# A minibinder against an EfeO-type cupredoxin-like domain

The starting design is an 81-residue minibinder that lays two helices, a loop and a strand against its target, an EfeO-type cupredoxin-like domain-containing protein from Pseudomonadota. Nothing here is measured: every structure and outcome is a computed prediction.

Target: MRWLLAAVLLAWSAAAAADMPTFTLTFKPDGTFEPARLEVPAGRFKIELINESNEPVEFESLPLRKEKVLGPGVKSFVVITISRPGEYPFFDDFHQQVRGTLVVKPE

Starting design: DDPDLIAVSPDEAGERVRFTRKKIQRYLEVLERSPEHLDATFNVMHRFLQQILAAQTDPEARREVQEVIERLERKKRARLQ

The binder's second strand rests on target L62 and F91. Its first helix crosses target V69 and F94 and sets K23 among the target's acidic E58, E60, E67 and D93. The following loop meets target N54 and P72, and the second helix covers target E55, P56, D93 and F94.

Each candidate is a mutation of the baseline, the best binder design so far, and is compared with it.

## The first helix and the strands

Problem: Binder V30 rests against target V69. Changing V to Q at position 30 would impair recognition. True?

Solution: True, predicted recognition is far worse, and V30 stays. The candidate cannot be placed reliably, so its contacts are unknown. A longer, polar side chain may be ill suited to this nonpolar spot.

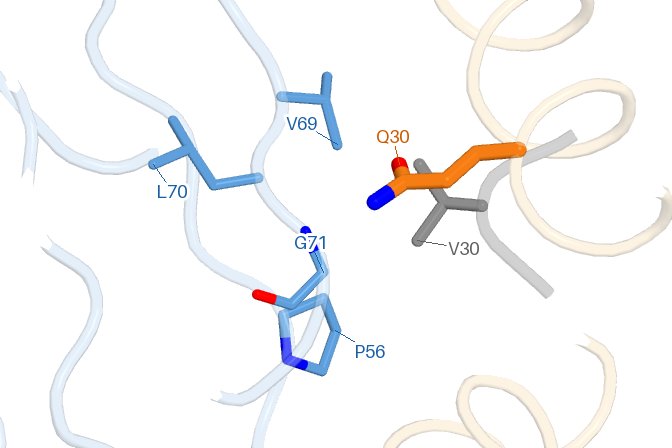
V to Q at position 30, overlaid on the baseline's pose, with the old side chain gray, the new one orange and target P56, V69, L70 and G71 blue. In every panel, a dashed line is a polar contact in that particular model; the text counts only contacts that most of the models share.

Problem: Binder R26 grazes target V69. A colleague thinks R to N at position 26 weakens binding. Do you agree?

Solution: Yes, predicted binding is weaker, and R26 stays. Asparagine also grazes V69, so the contacts leave the loss unexplained.

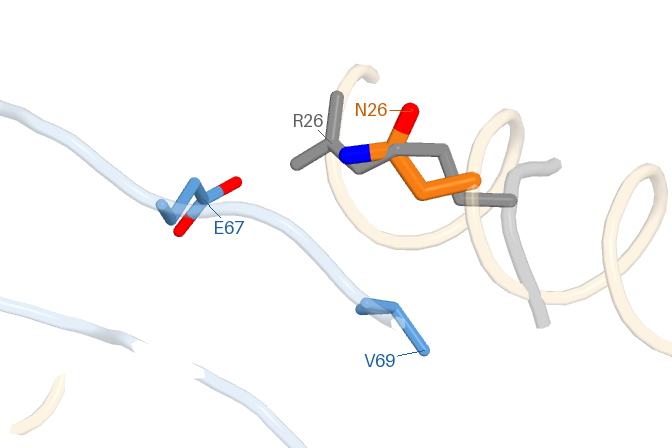
R to N at position 26, with target E67 and V69.

Problem: Binder R16, on the second strand, brushes target L62. How does R to V at position 16 alter recognition?

Solution: Predicted recognition is essentially unchanged, and the baseline stands. Valine has the same marginal contact, suggesting that neither side chain contributes much.

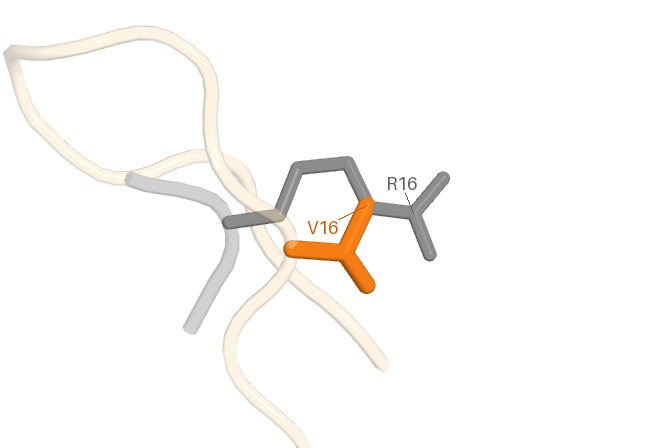
R to V at position 16, with no target residue near enough to show.

Problem: Binder D11, on the first strand, has no stable target contact. Would D to N at position 11 help or hurt?

Solution: It is predicted to help greatly, and this candidate becomes the baseline. N11 meets target Q96, binder E15 gains a salt bridge to target R99, and binder Y27 gains a hydrogen bond to target E58. The two side chains are similar in size, so removing the negative charge may be what lets this edge settle.

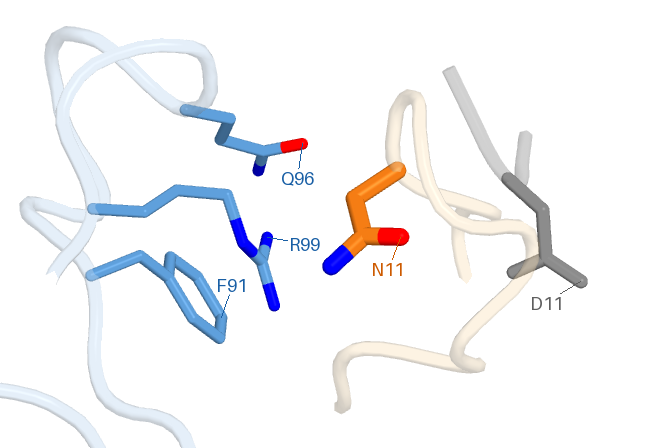
D to N at position 11, with target F91, Q96 and R99.

Problem: Binder E15, on the second strand, touches target L62 and pairs with target R99. What is the likely effect of E to F at position 15?

Solution: A predicted loss in binding, so E15 stays. The ring lies against target P89 and F91, but the salt bridge goes and binder V17 loses contact with F91. The new packing apparently cannot repay those losses.

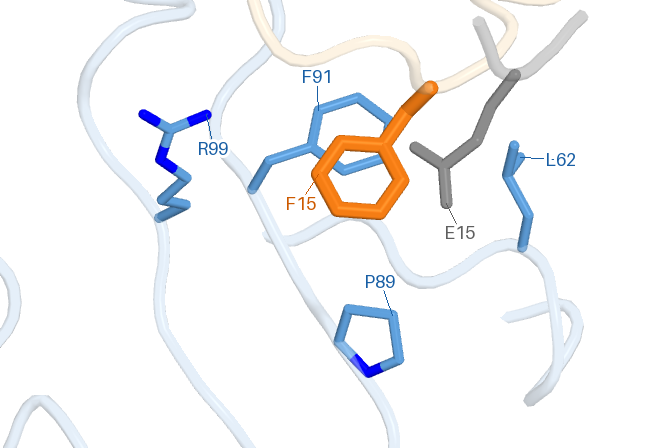
E to F at position 15, with target L62, P89, F91 and R99.

## Around target P72 and V69

Problem: Binder S34, in the loop between the helices, sits against target P72. Changing S to L at position 34 would impair recognition. True?

Solution: True, modelled recognition falls sharply, and S34 stays. Leucine reaches target G71 as well as P72, but binder V30 shifts from target V69 to G71, and binder Y27 loses its hydrogen bond to target E58. The added bulk probably nudges the first helix out of place.

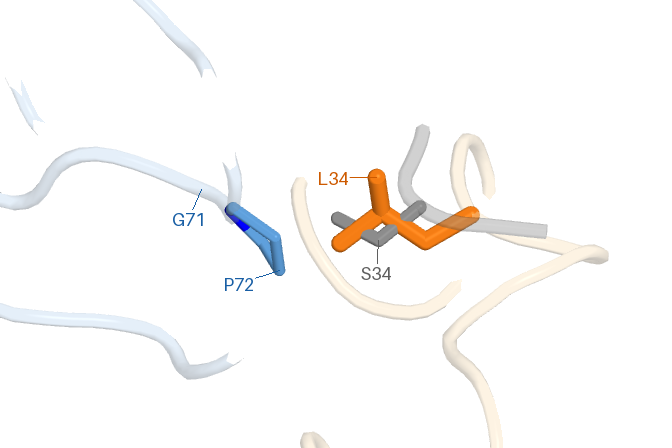
S to L at position 34, with target G71 and P72.

Problem: Binder Y27, on the first helix, lies against target E58, V69 and F94 and hydrogen-bonds to E58. A colleague expects Y to A at position 27 to weaken binding. Does it?

Solution: Yes, predicted binding is far weaker, and Y27 stays. Alanine scarcely reaches F94, binder N11 leaves target Q96, and binder V30 slips from target V69 to G71. Losing the bulk that covers this hydrophobic patch seems to unsettle the wider interface.

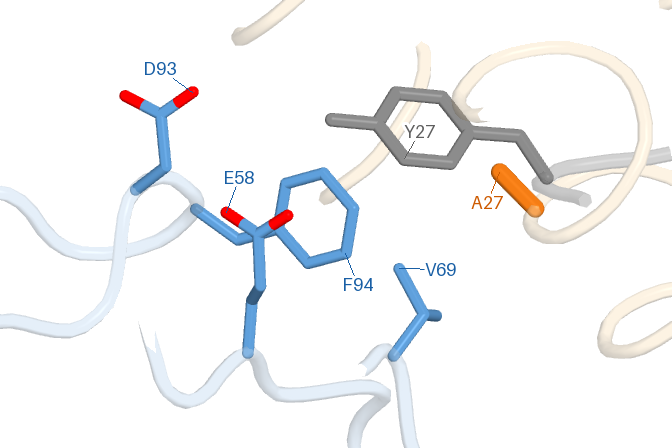
Y to A at position 27, with target E58, V69, D93 and F94.

## Around target F91, and a site on the first helix

Problem: Binder V17, on the second strand, contacts target F91. How does V to R at position 17 alter recognition?

Solution: Predicted recognition worsens, and V17 stays. Arginine trades F91 for a salt bridge with target D93, while binder R26 leaves target V69 and binder Y27 loses its hydrogen bond to target E58. The new charge pair appears to be worth less than the contacts it displaces.

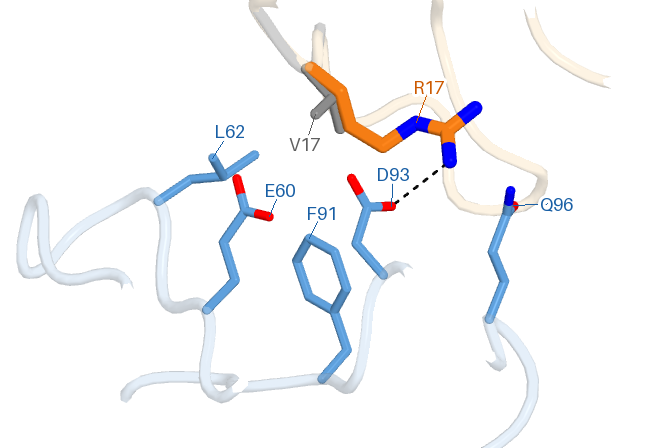
V to R at position 17, with target E60, L62, F91, D93 and Q96.

Problem: Binder N11 rests on target Q96. What is the likely effect of N to Y at position 11?

Solution: No real change in predicted binding, so N11 stays. Tyrosine spans target L62, F91 and Q96, and target R99 switches its salt bridge from binder E15 to binder E12. Being uncharged may matter more here than covering extra surface.

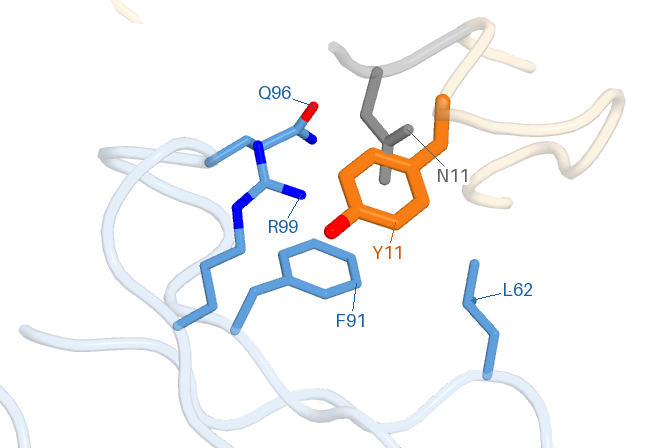
N to Y at position 11, with target L62, F91, Q96 and R99.

Problem: Binder I24, on the first helix, makes no lasting target contact. Would I to A at position 24 help or hurt?

Solution: It is predicted to help, and A24 joins N11 in the baseline. Alanine makes no lasting contact either, so the interface offers no explanation. An effect on the binder's own packing is possible.

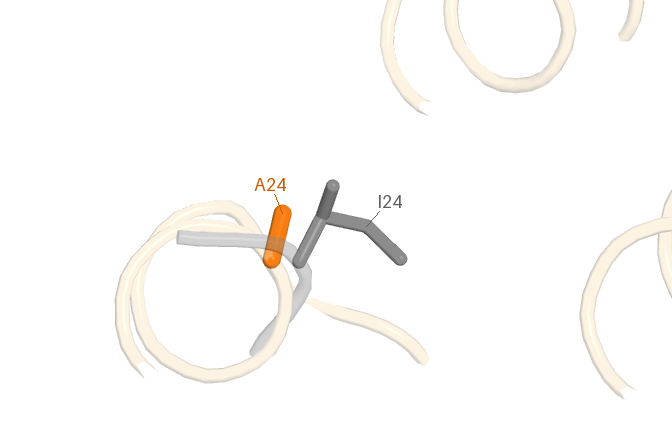
I to A at position 24, with no target residue near enough to show.

## The edge beside target Q96 and R99

Problem: Binder E12, in a loop, hydrogen-bonds through its backbone to target Q96. Changing E to V at position 12 would impair recognition. True?

Solution: Not true; predicted recognition holds steady, and the baseline stands. Valine keeps the bond and also leans on Q96. A backbone bond needs no particular side chain, which probably explains the tolerance.

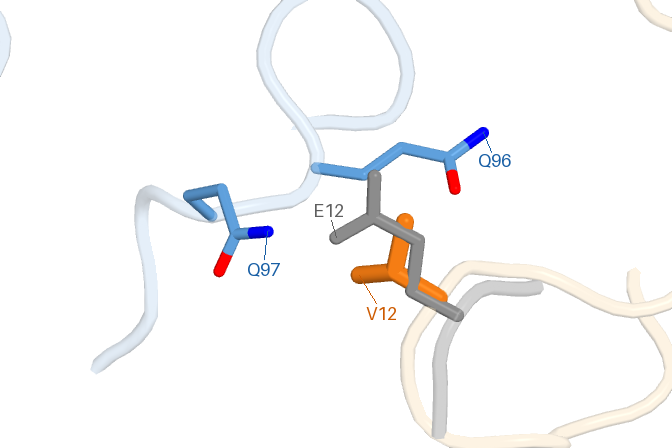
E to V at position 12, with target Q96 and Q97.

Problem: Binder E12 still has its backbone bond to target Q96. A colleague suspects that E to T at position 12 weakens binding. What is your view?

Solution: Predicted binding is comparable, and E12 stays. Like valine, threonine retains the bond and touches Q96, suggesting that the charge is dispensable.

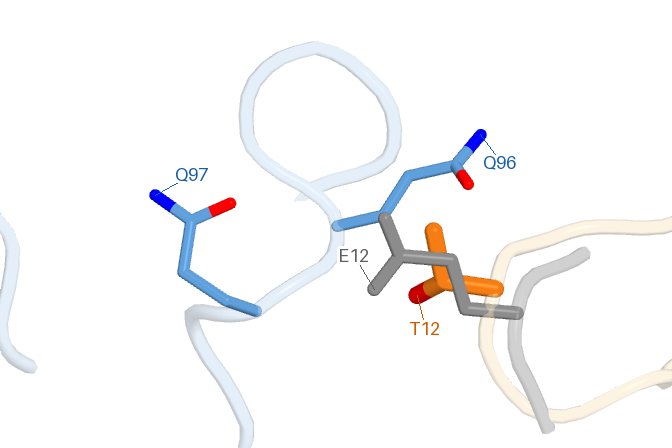
E to T at position 12, with target Q96 and Q97.

Problem: Binder E15 contacts target L62 and forms a salt bridge with target R99. How does E to L at position 15 alter recognition?

Solution: Modelled recognition worsens, and E15 stays. Leucine fits against target L62 and F91 but cannot pair with R99. Both hydrophobic replacements lose ground, pointing to the salt bridge as glutamate's likely advantage.

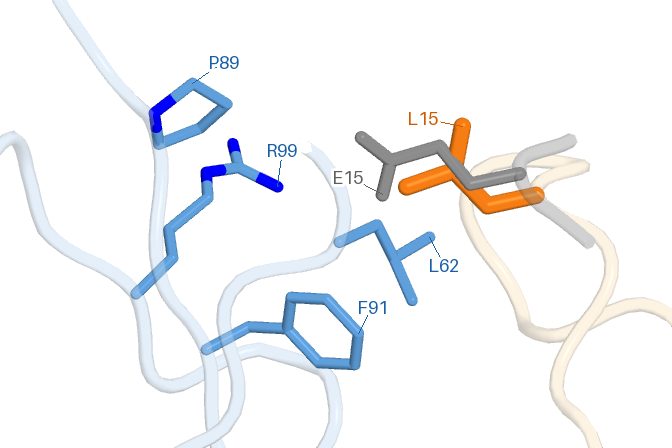
E to L at position 15, with target L62, P89, F91 and R99.

## Around target D93 and F94, and the binder's strand region

Problem: Binder F48, on the second helix, lies against target D93 and F94. Would F to R at position 48 help or hurt?

Solution: It is predicted to help, and R48 joins N11 and A24 in the baseline. Arginine keeps both contacts and takes over the salt bridge to D93 from binder K23. Its long stem and positive tip plausibly suit a site where an aromatic ring adjoins an acid.

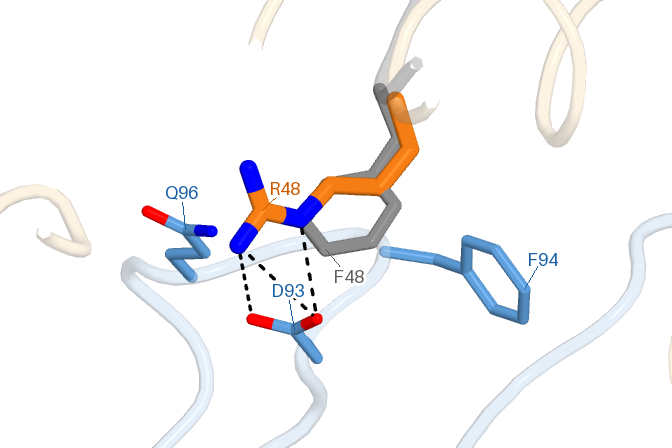
F to R at position 48, with target D93, F94 and Q96.

Problem: Binder I6, on the first strand, has no persistent target contact. What is the likely effect of I to L at position 6?

Solution: Little change in predicted binding, so I6 stays. Leucine does not engage the target either, and is presumably similar enough to preserve the fold.

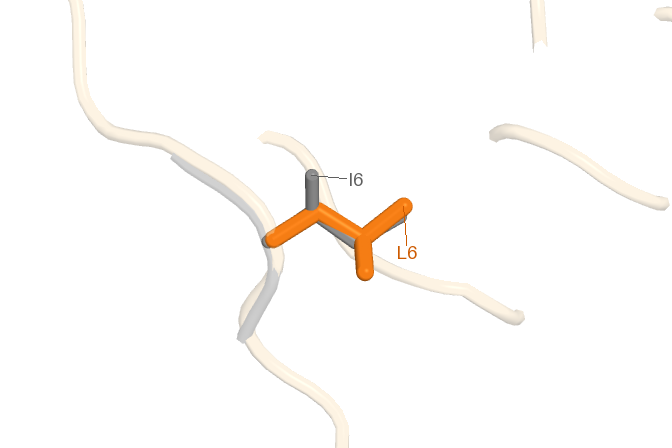
I to L at position 6, with no target residue near enough to show.

Problem: In the current baseline, binder Y27 covers target V69 and F94. Changing Y to L at position 27 would impair recognition. True?

Solution: Not true; predicted recognition stays level, and the baseline stands. Leucine covers both residues, while binder K23 regains its salt bridge to target D93 and stops resting on target E67. Set beside the alanine candidate, this suggests that the site needs hydrophobic bulk more than a ring or hydroxyl.

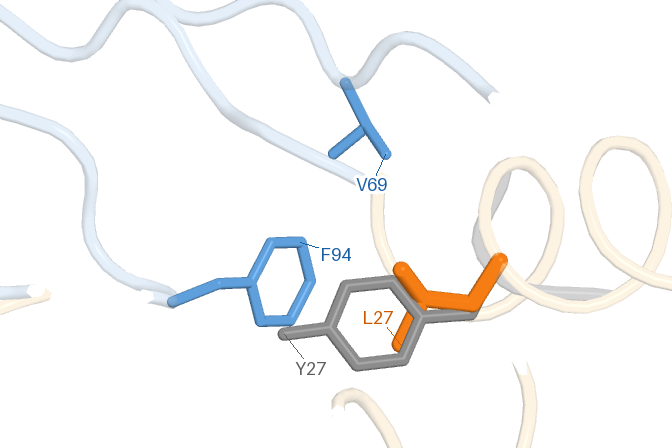
Y to L at position 27, with target V69 and F94.

Problem: Binder E12 now rests on target Q96 as well as bonding to it through the backbone. A colleague thinks E to H at position 12 weakens binding. Is that so?

Solution: No, computed binding is comparable, and E12 stays. Histidine preserves both interactions, and binder N11 gains contact with target F91. Again, the backbone seems to do the work.

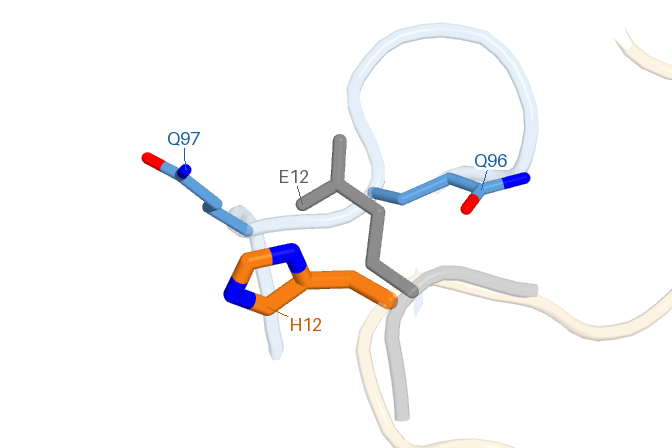
E to H at position 12, with target Q96 and Q97.

## The second helix over target P56

Problem: Binder M45 touches target P56 and F94. How does M to V at position 45 alter recognition?

Solution: Predicted recognition is about the same, and M45 stays. The shorter valine keeps only F94. Binder K23 trades packing against target E67 for a salt bridge with target D93. Binder R26 trades its hydrogen bond to the target V69 backbone for a salt bridge with E67, and binder V30 meets V69. These gains and losses may cancel.

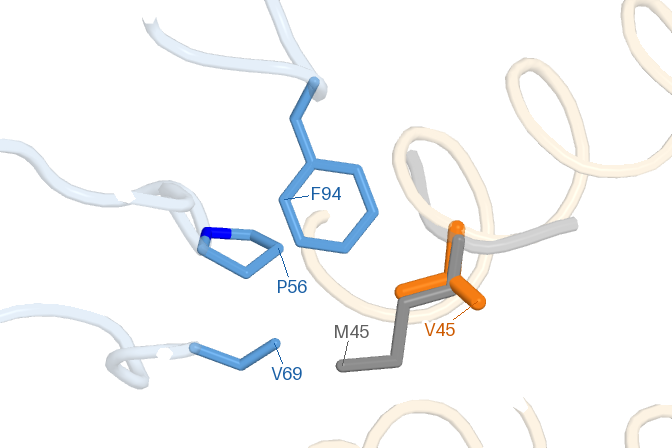
M to V at position 45, with target P56, V69 and F94.

Problem: Binder T41 sits on target P56. What is the likely effect of T to V at position 41?

Solution: No real change in predicted binding, so T41 stays. Valine keeps P56 and picks up target P72, which binder S34 loses. The shared branched shape probably matters more than threonine's hydroxyl.

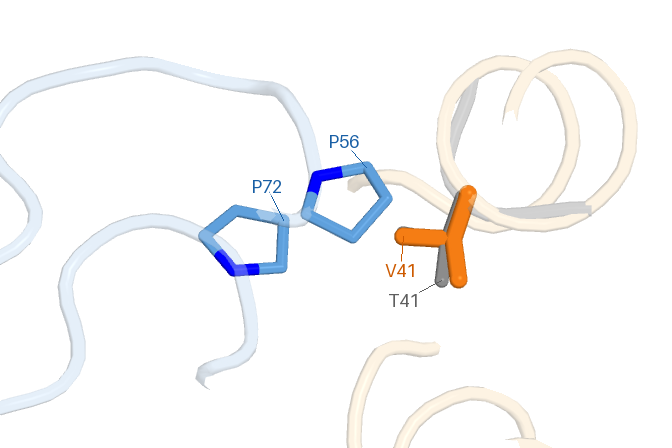
T to V at position 41, with target P56 and P72.

## The whole interface

The best design carries D to N at position 11, I to A at position 24 and F to R at position 48. It is predicted to be far better than the start, with a confidently modelled interface.

Final design: DDPDLIAVSPNEAGERVRFTRKKAQRYLEVLERSPEHLDATFNVMHRRLQQILAAQTDPEARREVQEVIERLERKKRARLQ

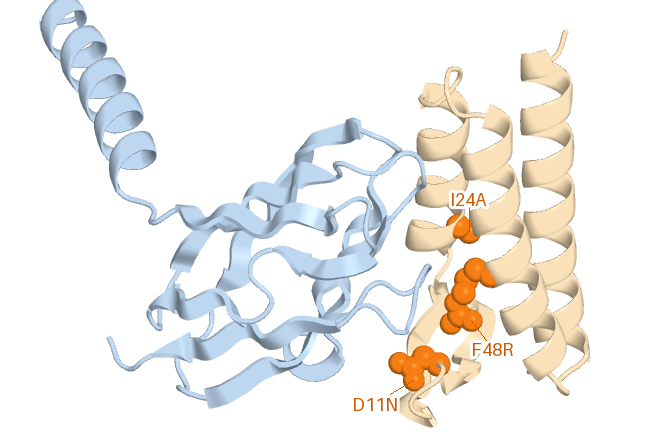
The final complex, with the target pale blue, the binder pale orange and side chains that differ from the start as orange spheres.

The predictions favor hydrophobic cover for target V69 and F94, supplied by tyrosine or leucine at binder position 27, and a valine at 17 against target F91. Around that cover they favor complementary charges: glutamate at 15 for target R99 and arginine at 48 for target D93. Binder K23 pairs with target E58 and E60, and binder H37 and V44 add packing, though none of these is tested by mutation.

They also favor an uncharged residue at binder position 11, alanine over isoleucine at 24, arginine over asparagine at 26 and a small serine at 34. Positions 6, 12, 16, 41 and 45 tolerate the replacements tried.

The predictions disfavor hydrophobic residues at 15, arginine at 17, alanine at 27, glutamine at 30 and leucine at 34. On this target, a new contact has to be weighed against the ones it disturbs.